Scientist: The target is bleomycin resistance protein: MFVRNKLVPELMVTDIQTSLAFWVGCLGFNIAYQRPEDGFAYLDLNGAQVMLEQVEPNAGQWLTAELSKPFGRGINLQIDVETVAPLIEQLGVAQLQLYKACKDTWYRADDVEVGQREFIVQDPDGYLVRLVERLGERPVCSL

The starting minibinder is: MSNIEKAMKWWERQGGDEKDKDLAEKAAEIVDELMKGNEKNFYLFLFLFIALFKKLKKEREAKQ

Predicted starting complex, target first:
Amino acid sequence: MFVRNKLVPELMVTDIQTSLAFWVGCLGFNIAYQRPEDGFAYLDLNGAQVMLEQVEPNAGQWLTAELSKPFGRGINLQIDVETVAPLIEQLGVAQLQLYKACKDTWYRADDVEVGQREFIVQDPDGYLVRLVERLGERPVCSL
Amino acid sequence: MSNIEKAMKWWERQGGDEKDKDLAEKAAEIVDELMKGNEKNFYLFLFLFIALFKKLKKEREAKQ
């Protein structure tokens, strides 16, 4: 059974089919359900969930201001994935430039460091998508 | 909505010429058959096709 997250961002998009090609075709998201006649899709990738809604003039959609690309200024969506290498390869085949190249980093979280391998790409409308592979934990010092 | 209908909506939104509509629909039918109607594989194809289309358009514009 499909379980909805308590927080699910909804992204306004210029063309739902172009967005689905990126999110489903490239990033491997699944369509949990959709209303194609409304330009709407609910996506899920192992619990990472986003909704996409195609912008329609004069449709009374919830827009806080006029949209201009890149969309989503000031937001990035961090999405945990099993591995990043296949995604980077697929983006490379499509000759899409990454917003941030793949990098391993280790961050302190209390008495451990957590490792992640991440890159950032923009979706067709400019939304920043941050793909993260978790590398595990290590102690900052032995206690 | 079928994969063919989704492809035709995308093509129309990209400003596809009405005179080419039958050709575009036939191409979509062939791709859908090759993908066995699998929606995820169809979107992978569309993603790669969009990337190729944009590259060819840039190359054509660079020659003008």

Where do they meet?

Colleague: Mainly on the target's helical residues from Gln17 to Cys26, along with Gln90, Ala94 and the loop residues Asp15 and Leu96. The binder lays helix 3 across this patch, with helix 1 and a loop at the edges. Nothing here is made or measured; all structures and binding effects are computed.

Scientist: The first variant combines M1N and Y43V. The binder's Met1 touches target Pro36, while Tyr43 hydrogen-bonds to Gln17 and rests on Leu20, Ala21 and Val24. How would you classify it?

Colleague: As strongly affinity-reducing, by prediction, with no reliable pose. Valine probably cannot cover what the ring covers, though either mutation could contribute.

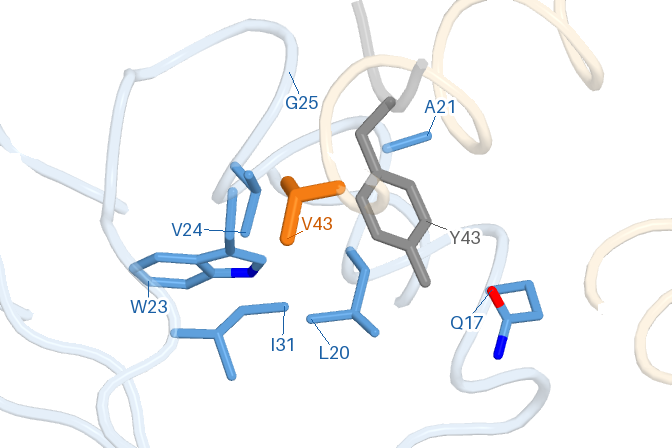
Y43V overlaid on the earlier pose near Gln17, Leu20, Ala21 and Val24, with the old side chain gray, the new one orange and target residues blue. In every panel, a dashed line is a polar contact in that particular model; some don't hold up in repeat predictions, and the text doesn't count them.

Scientist: Next come L44I and L46V in helix 3. Leu44 meets target Gly25 and Gln90, and Leu46 meets Gln17 and Ala21. Is stronger binding predicted?

Colleague: No, far weaker, and the binder finds no dependable placement. Both replacements branch close to the backbone, which may suit the helix and its packing poorly.

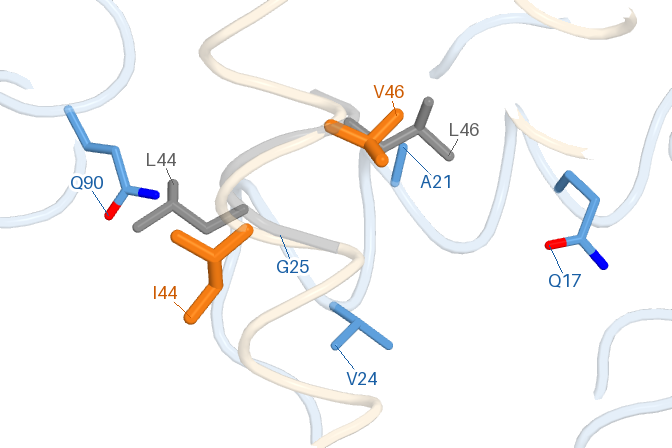
L44I and L46V beside target Gln17, Ala21, Gly25 and Gln90.

Scientist: Should K6L with Y43L go into affinity maturation? Lys6, in helix 1, touches target Gln17, and Tyr43 spans Gln17 to Val24.

Colleague: No; it is predicted to undermine binding badly, leaving the pose uncertain. Leucine lacks tyrosine's flat face and hydroxyl, but K6L shares suspicion.

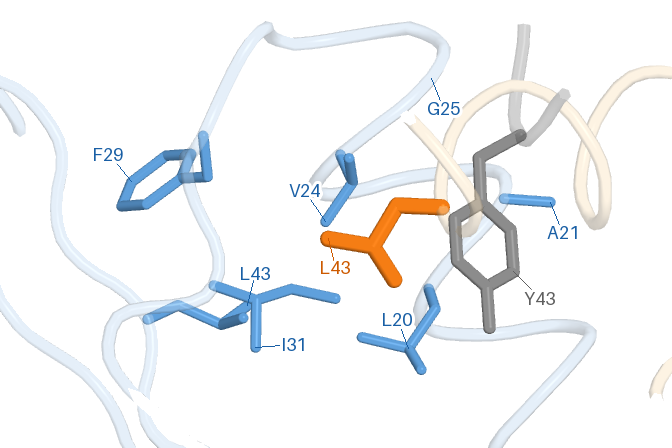
Y43L overlaid on the earlier pose near target Leu20, Ala21 and Val24.

Scientist: Asp32, in binder helix 2, has no steady target contact. Does D32A reduce predicted affinity?

Colleague: No, modelled affinity seems steady. Alanine also stays clear of the target, and binder Lys40 merely shifts its packing from Gly28 to Asn30. The starting design remains the incumbent.

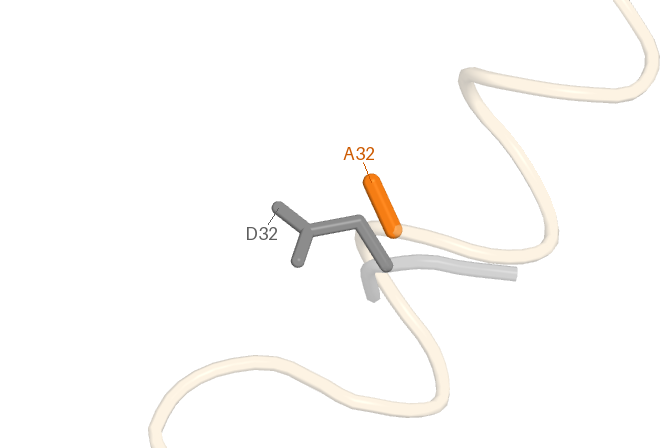
D32A, with no target residue close enough to draw.

Scientist: Is K6V a gain-of-binding variant? It replaces the lysine lying against target Gln17.

Colleague: Yes, it is predicted to gain binding and becomes the incumbent. Valine makes no lasting contact, but binder Trp10 and Gln14 now hydrogen-bond to target Asp15. Met1 leaves Pro36, and the binder loop's Glu39 and Lys40 lose hydrogen bonds to Gln34 and the Gly28 backbone. Helix 1 may simply sit better.

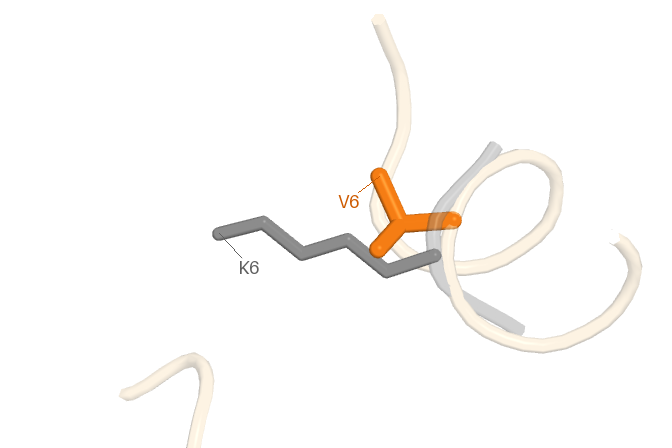
K6V, with the old binder overlaid on the new pose and no target residue nearby.

Scientist: How would you classify D32A on this new incumbent, where Asp32 still sits off the interface?

Colleague: As strongly affinity-reducing in the predictions, with no trustworthy pose. Contacts don't explain it, but a tolerated mutation evidently need not stay tolerated on another background.

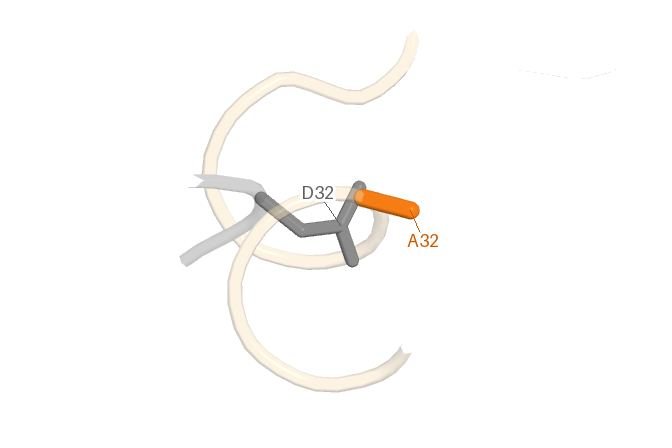
D32A overlaid on the earlier pose, with no target residue nearby.

Scientist: Lys26, also in helix 2, makes no lasting contact either. Is K26E predicted to bind more strongly?

Colleague: No, it appears to bind far more weakly, without a settled pose. Reversing the charge might disturb the binder's own fold; the interface offers no explanation.

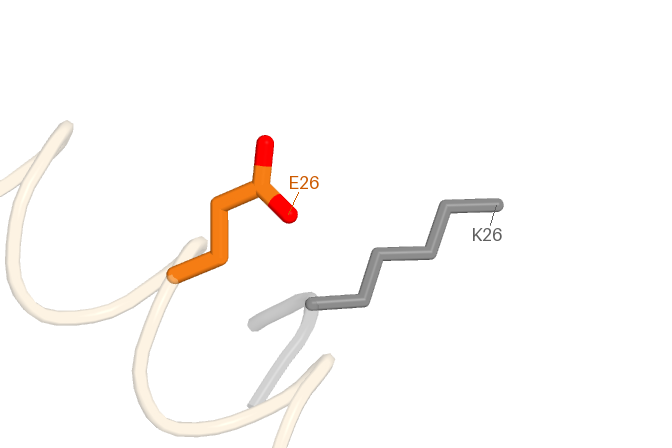
K26E overlaid on the earlier pose, with no target residue nearby.

Scientist: Should V6K with K57R go into maturation? Neither Val6 nor helix 3's Lys57 steadily touches the target.

Colleague: No; modelled binding suffers greatly. Lys6 returns to Gln17 and the loop regains Gln34 and Gly28, while Trp10 and Gln14 lose Asp15. Arg57 stays out of contact. This largely restores the starting arrangement, which may explain part of the loss.

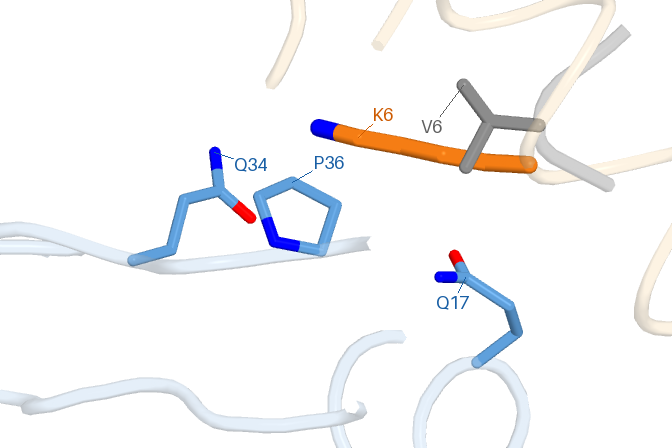
V6K near target Gln17, Gln34 and Pro36, with the old binder overlaid on the new pose.

Scientist: Binder Trp10 hydrogen-bonds to Asp15 and Thr18 and leans on Thr18. Does W10H reduce predicted affinity?

Colleague: Yes, computed affinity decreases. Histidine still touches Thr18 but makes neither hydrogen bond. Binder Leu46 and Ile50 also lose Gln17 and Thr18, while Lys40 picks up Gly28 and Asn30. The smaller ring probably cannot anchor this edge as well.

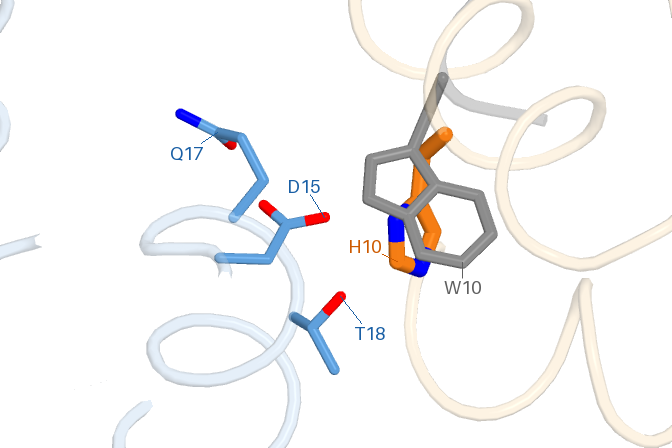
W10H beside target Asp15, Gln17 and Thr18.

Scientist: Should I30E with L34E count as gain-of-binding? Both old residues sit in helix 2 without steady target contacts.

Colleague: Yes, the pair is predicted to gain binding and becomes the incumbent. Neither glutamate engages the target, and Gln14 loses its packing on Asp15 while keeping the hydrogen bond. Replacing greasy side chains with charged ones may favor the binder's fold, but contacts cannot explain the gain or assign it to either.

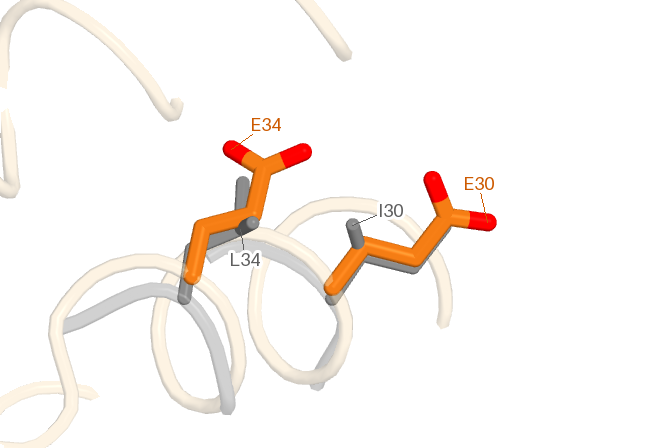
I30E and L34E, with no target residue close enough to draw.

Scientist: Classify R13Y with Q14K. In helix 1, Arg13 now only grazes target Asp15 and Gln17, and Gln14 hydrogen-bonds to Asp15.

Colleague: Strongly affinity-reducing, as modelled. Lys14 forms a salt bridge with Asp15, Tyr13 holds nothing, and Trp10 leaves Thr18 for Gln17. An exposed salt bridge may be poor compensation for displacing the tryptophan.

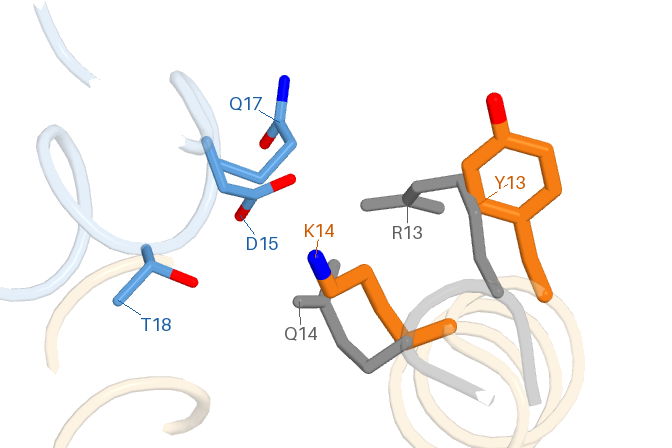
R13Y and Q14K beside target Asp15, Gln17 and Thr18.

Scientist: Is R13A with Y43F predicted to bind more strongly? Arg13 brushes Asp15 and Gln17, and Tyr43 currently rests on Leu20, Ala21, Val24 and Ile31.

Colleague: No, far more weakly, with no convincing pose. Phenylalanine keeps the ring, so the hydroxyl may matter, but it has no steady hydrogen bond in this incumbent, and losing Arg13 could equally be responsible.

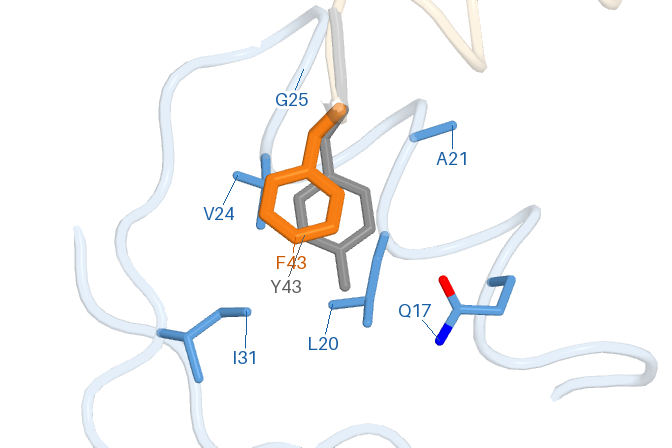
Y43F overlaid on the earlier pose near target Gln17, Leu20, Val24 and Ile31.

Scientist: Should V6K alone go into maturation? Val6 still has no steady target contact.

Colleague: Yes; it is predicted to boost binding and becomes the incumbent. Lys6 stays off the target this time, the Asp15 hydrogen bonds survive, and Tyr43 gains packing on Gln17. With the glutamates in helix 2, lysine seems to fit without disturbing helix 1.

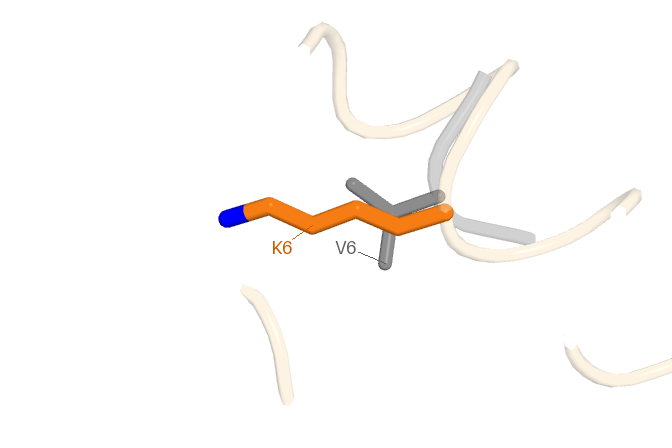
V6K, with no target residue close enough to draw.

Scientist: Lys55, in helix 3, just skims target Gln95. Does K55F reduce predicted affinity?

Colleague: Yes, modelled affinity falls sharply. Phenylalanine finds no partner, Trp10 loses its packing on Thr18, and the binder loop returns to Gln34 and Gly28. A nonpolar ring at this polar rim probably has nowhere to bury itself.

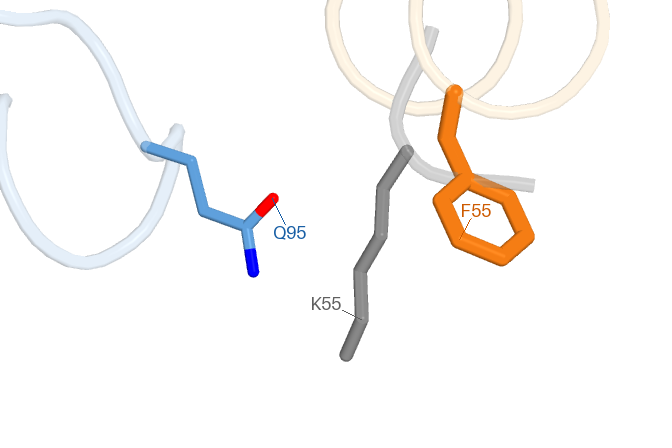
K55F beside target Gln95.

Scientist: Is N41D gain-of-binding? Asn41 lies in the loop before helix 3, with no lasting target contact.

Colleague: No, predicted binding is neutral. The similarly sized aspartate also makes no contact, and the incumbent stays.

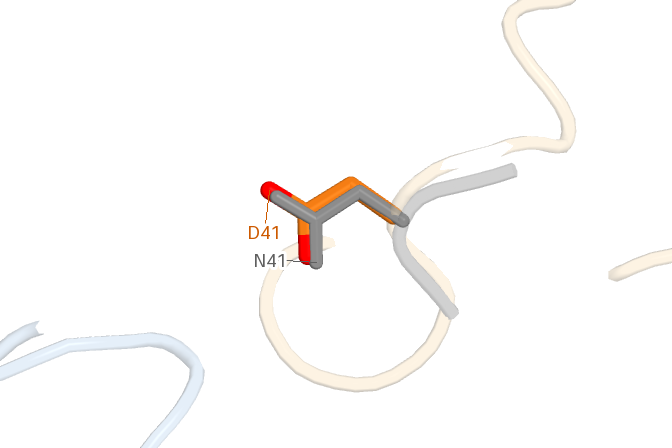
N41D, with no target residue close enough to draw.

Scientist: Classify Y43R. Tyr43 hydrogen-bonds to Gln17 and packs against it, Leu20, Ala21 and Val24.

Colleague: Strongly affinity-reducing, by prediction. The binder adopts a different pose, with arginine against Gly25 and Gly28 and hydrogen-bonded to Asn30. A flexible, charged side chain likely suits tyrosine's mostly nonpolar shelf poorly.

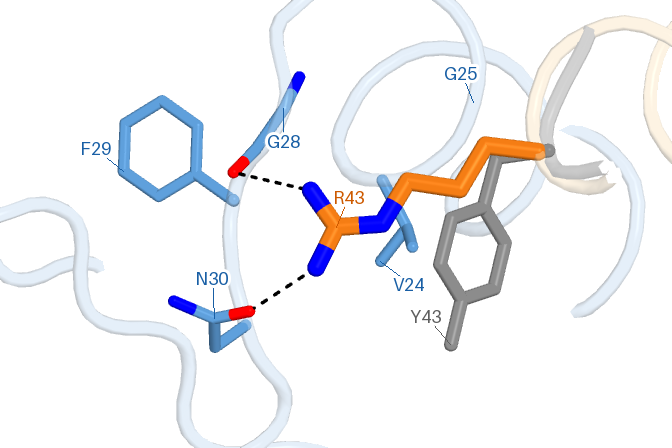
Y43R near target Gly25, Gly28 and Asn30, with the old binder overlaid on the new pose.

Scientist: Leu46 lies against target Gln17 and Ala21. Is L46I predicted to bind more strongly?

Colleague: No, far more weakly, and no reliable pose emerges. Isoleucine matches leucine in size, so shape is the likely problem. The earlier valine here also branches beside the backbone.

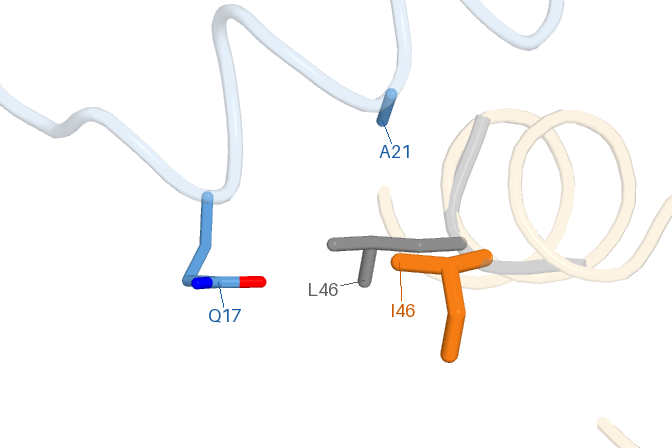
L46I beside target Gln17 and Ala21.

Scientist: Should F47M go into maturation? Phe47, in helix 3, sits among target Ala21, Phe22, Cys26, Ala94 and Leu96.

Colleague: No; it is expected to undermine binding. Methionine keeps Ala21, Cys26 and Ala94 but trades Phe22 and Leu96 for Gly25 and Gln90, and binder Leu44 loses Gly25. It seems to fill the hydrophobic pocket less fully.

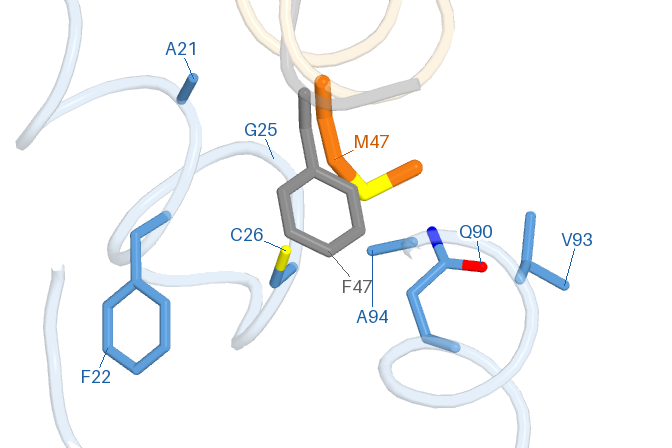
F47M among target Ala21, Phe22, Gly25, Cys26, Gln90 and Ala94.

Scientist: Does D32A with F47Y reduce predicted affinity? Asp32 remains off the interface, and Phe47 occupies that same pocket.

Colleague: Yes, computed affinity decreases. Ala32 makes no contact. Tyrosine hydrogen-bonds to the Gln90 backbone but, like methionine, loses Phe22 and Leu96. Its hydroxyl may draw the ring away from them, although D32A could contribute.

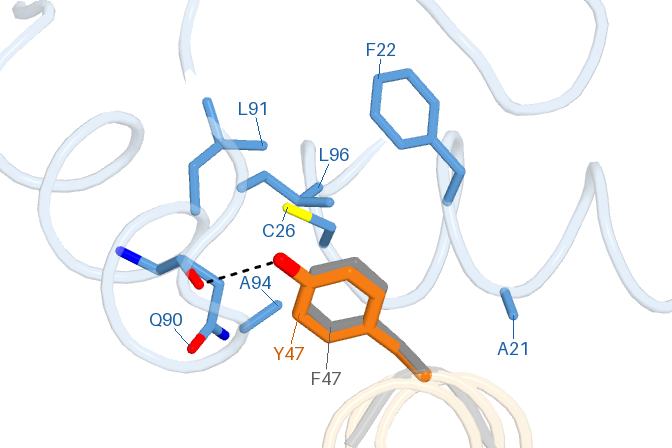
F47Y among target Phe22, Cys26, Gln90, Ala94 and Leu96.

Scientist: Which design comes out best overall?

Colleague: The one carrying I30E and L34E, with Lys6 restored: MSNIEKAMKWWERQGGDEKDKDLAEKAAEEVDEEMKGNEKNFYLFLFLFIALFKKLKKEREAKQ

Its modelled interface is confident, and it is predicted to bind far better than the start, although neither changed residue steadily touches the target.

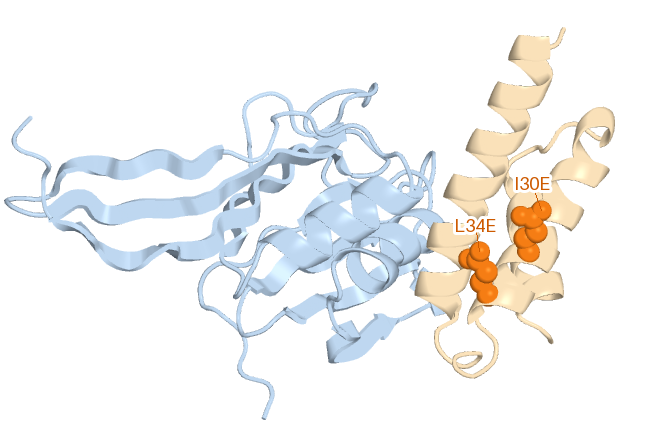
The final complex, with the target pale blue, the binder pale orange and side chains differing from the start as orange spheres.

Scientist: So what does this target want from a binder?

Colleague: The predictions favor a helix presenting Phe47 to the nonpolar pocket around target Phe22 and Leu96, Tyr43 across Gln17, Leu20, Ala21 and Val24, and Leu46 against Gln17 and Ala21. Binder Leu44 and Ala51 flank these, on Gly25 and Ala94. From helix 1, they favor the large Trp10 ring at Thr18, with Trp10 and Gln14 hydrogen-bonding to Asp15. Away from the interface, they favor the glutamate pair at 30 and 34 and keeping Lys26 and Asp32.

They disfavor replacing the interface aromatics, branching beside the backbone at 46, and phenylalanine at 55. Extra loop contacts with Gln34 and Gly28, or a new salt bridge, do not appear to make up for loosening Trp10's hold on the target.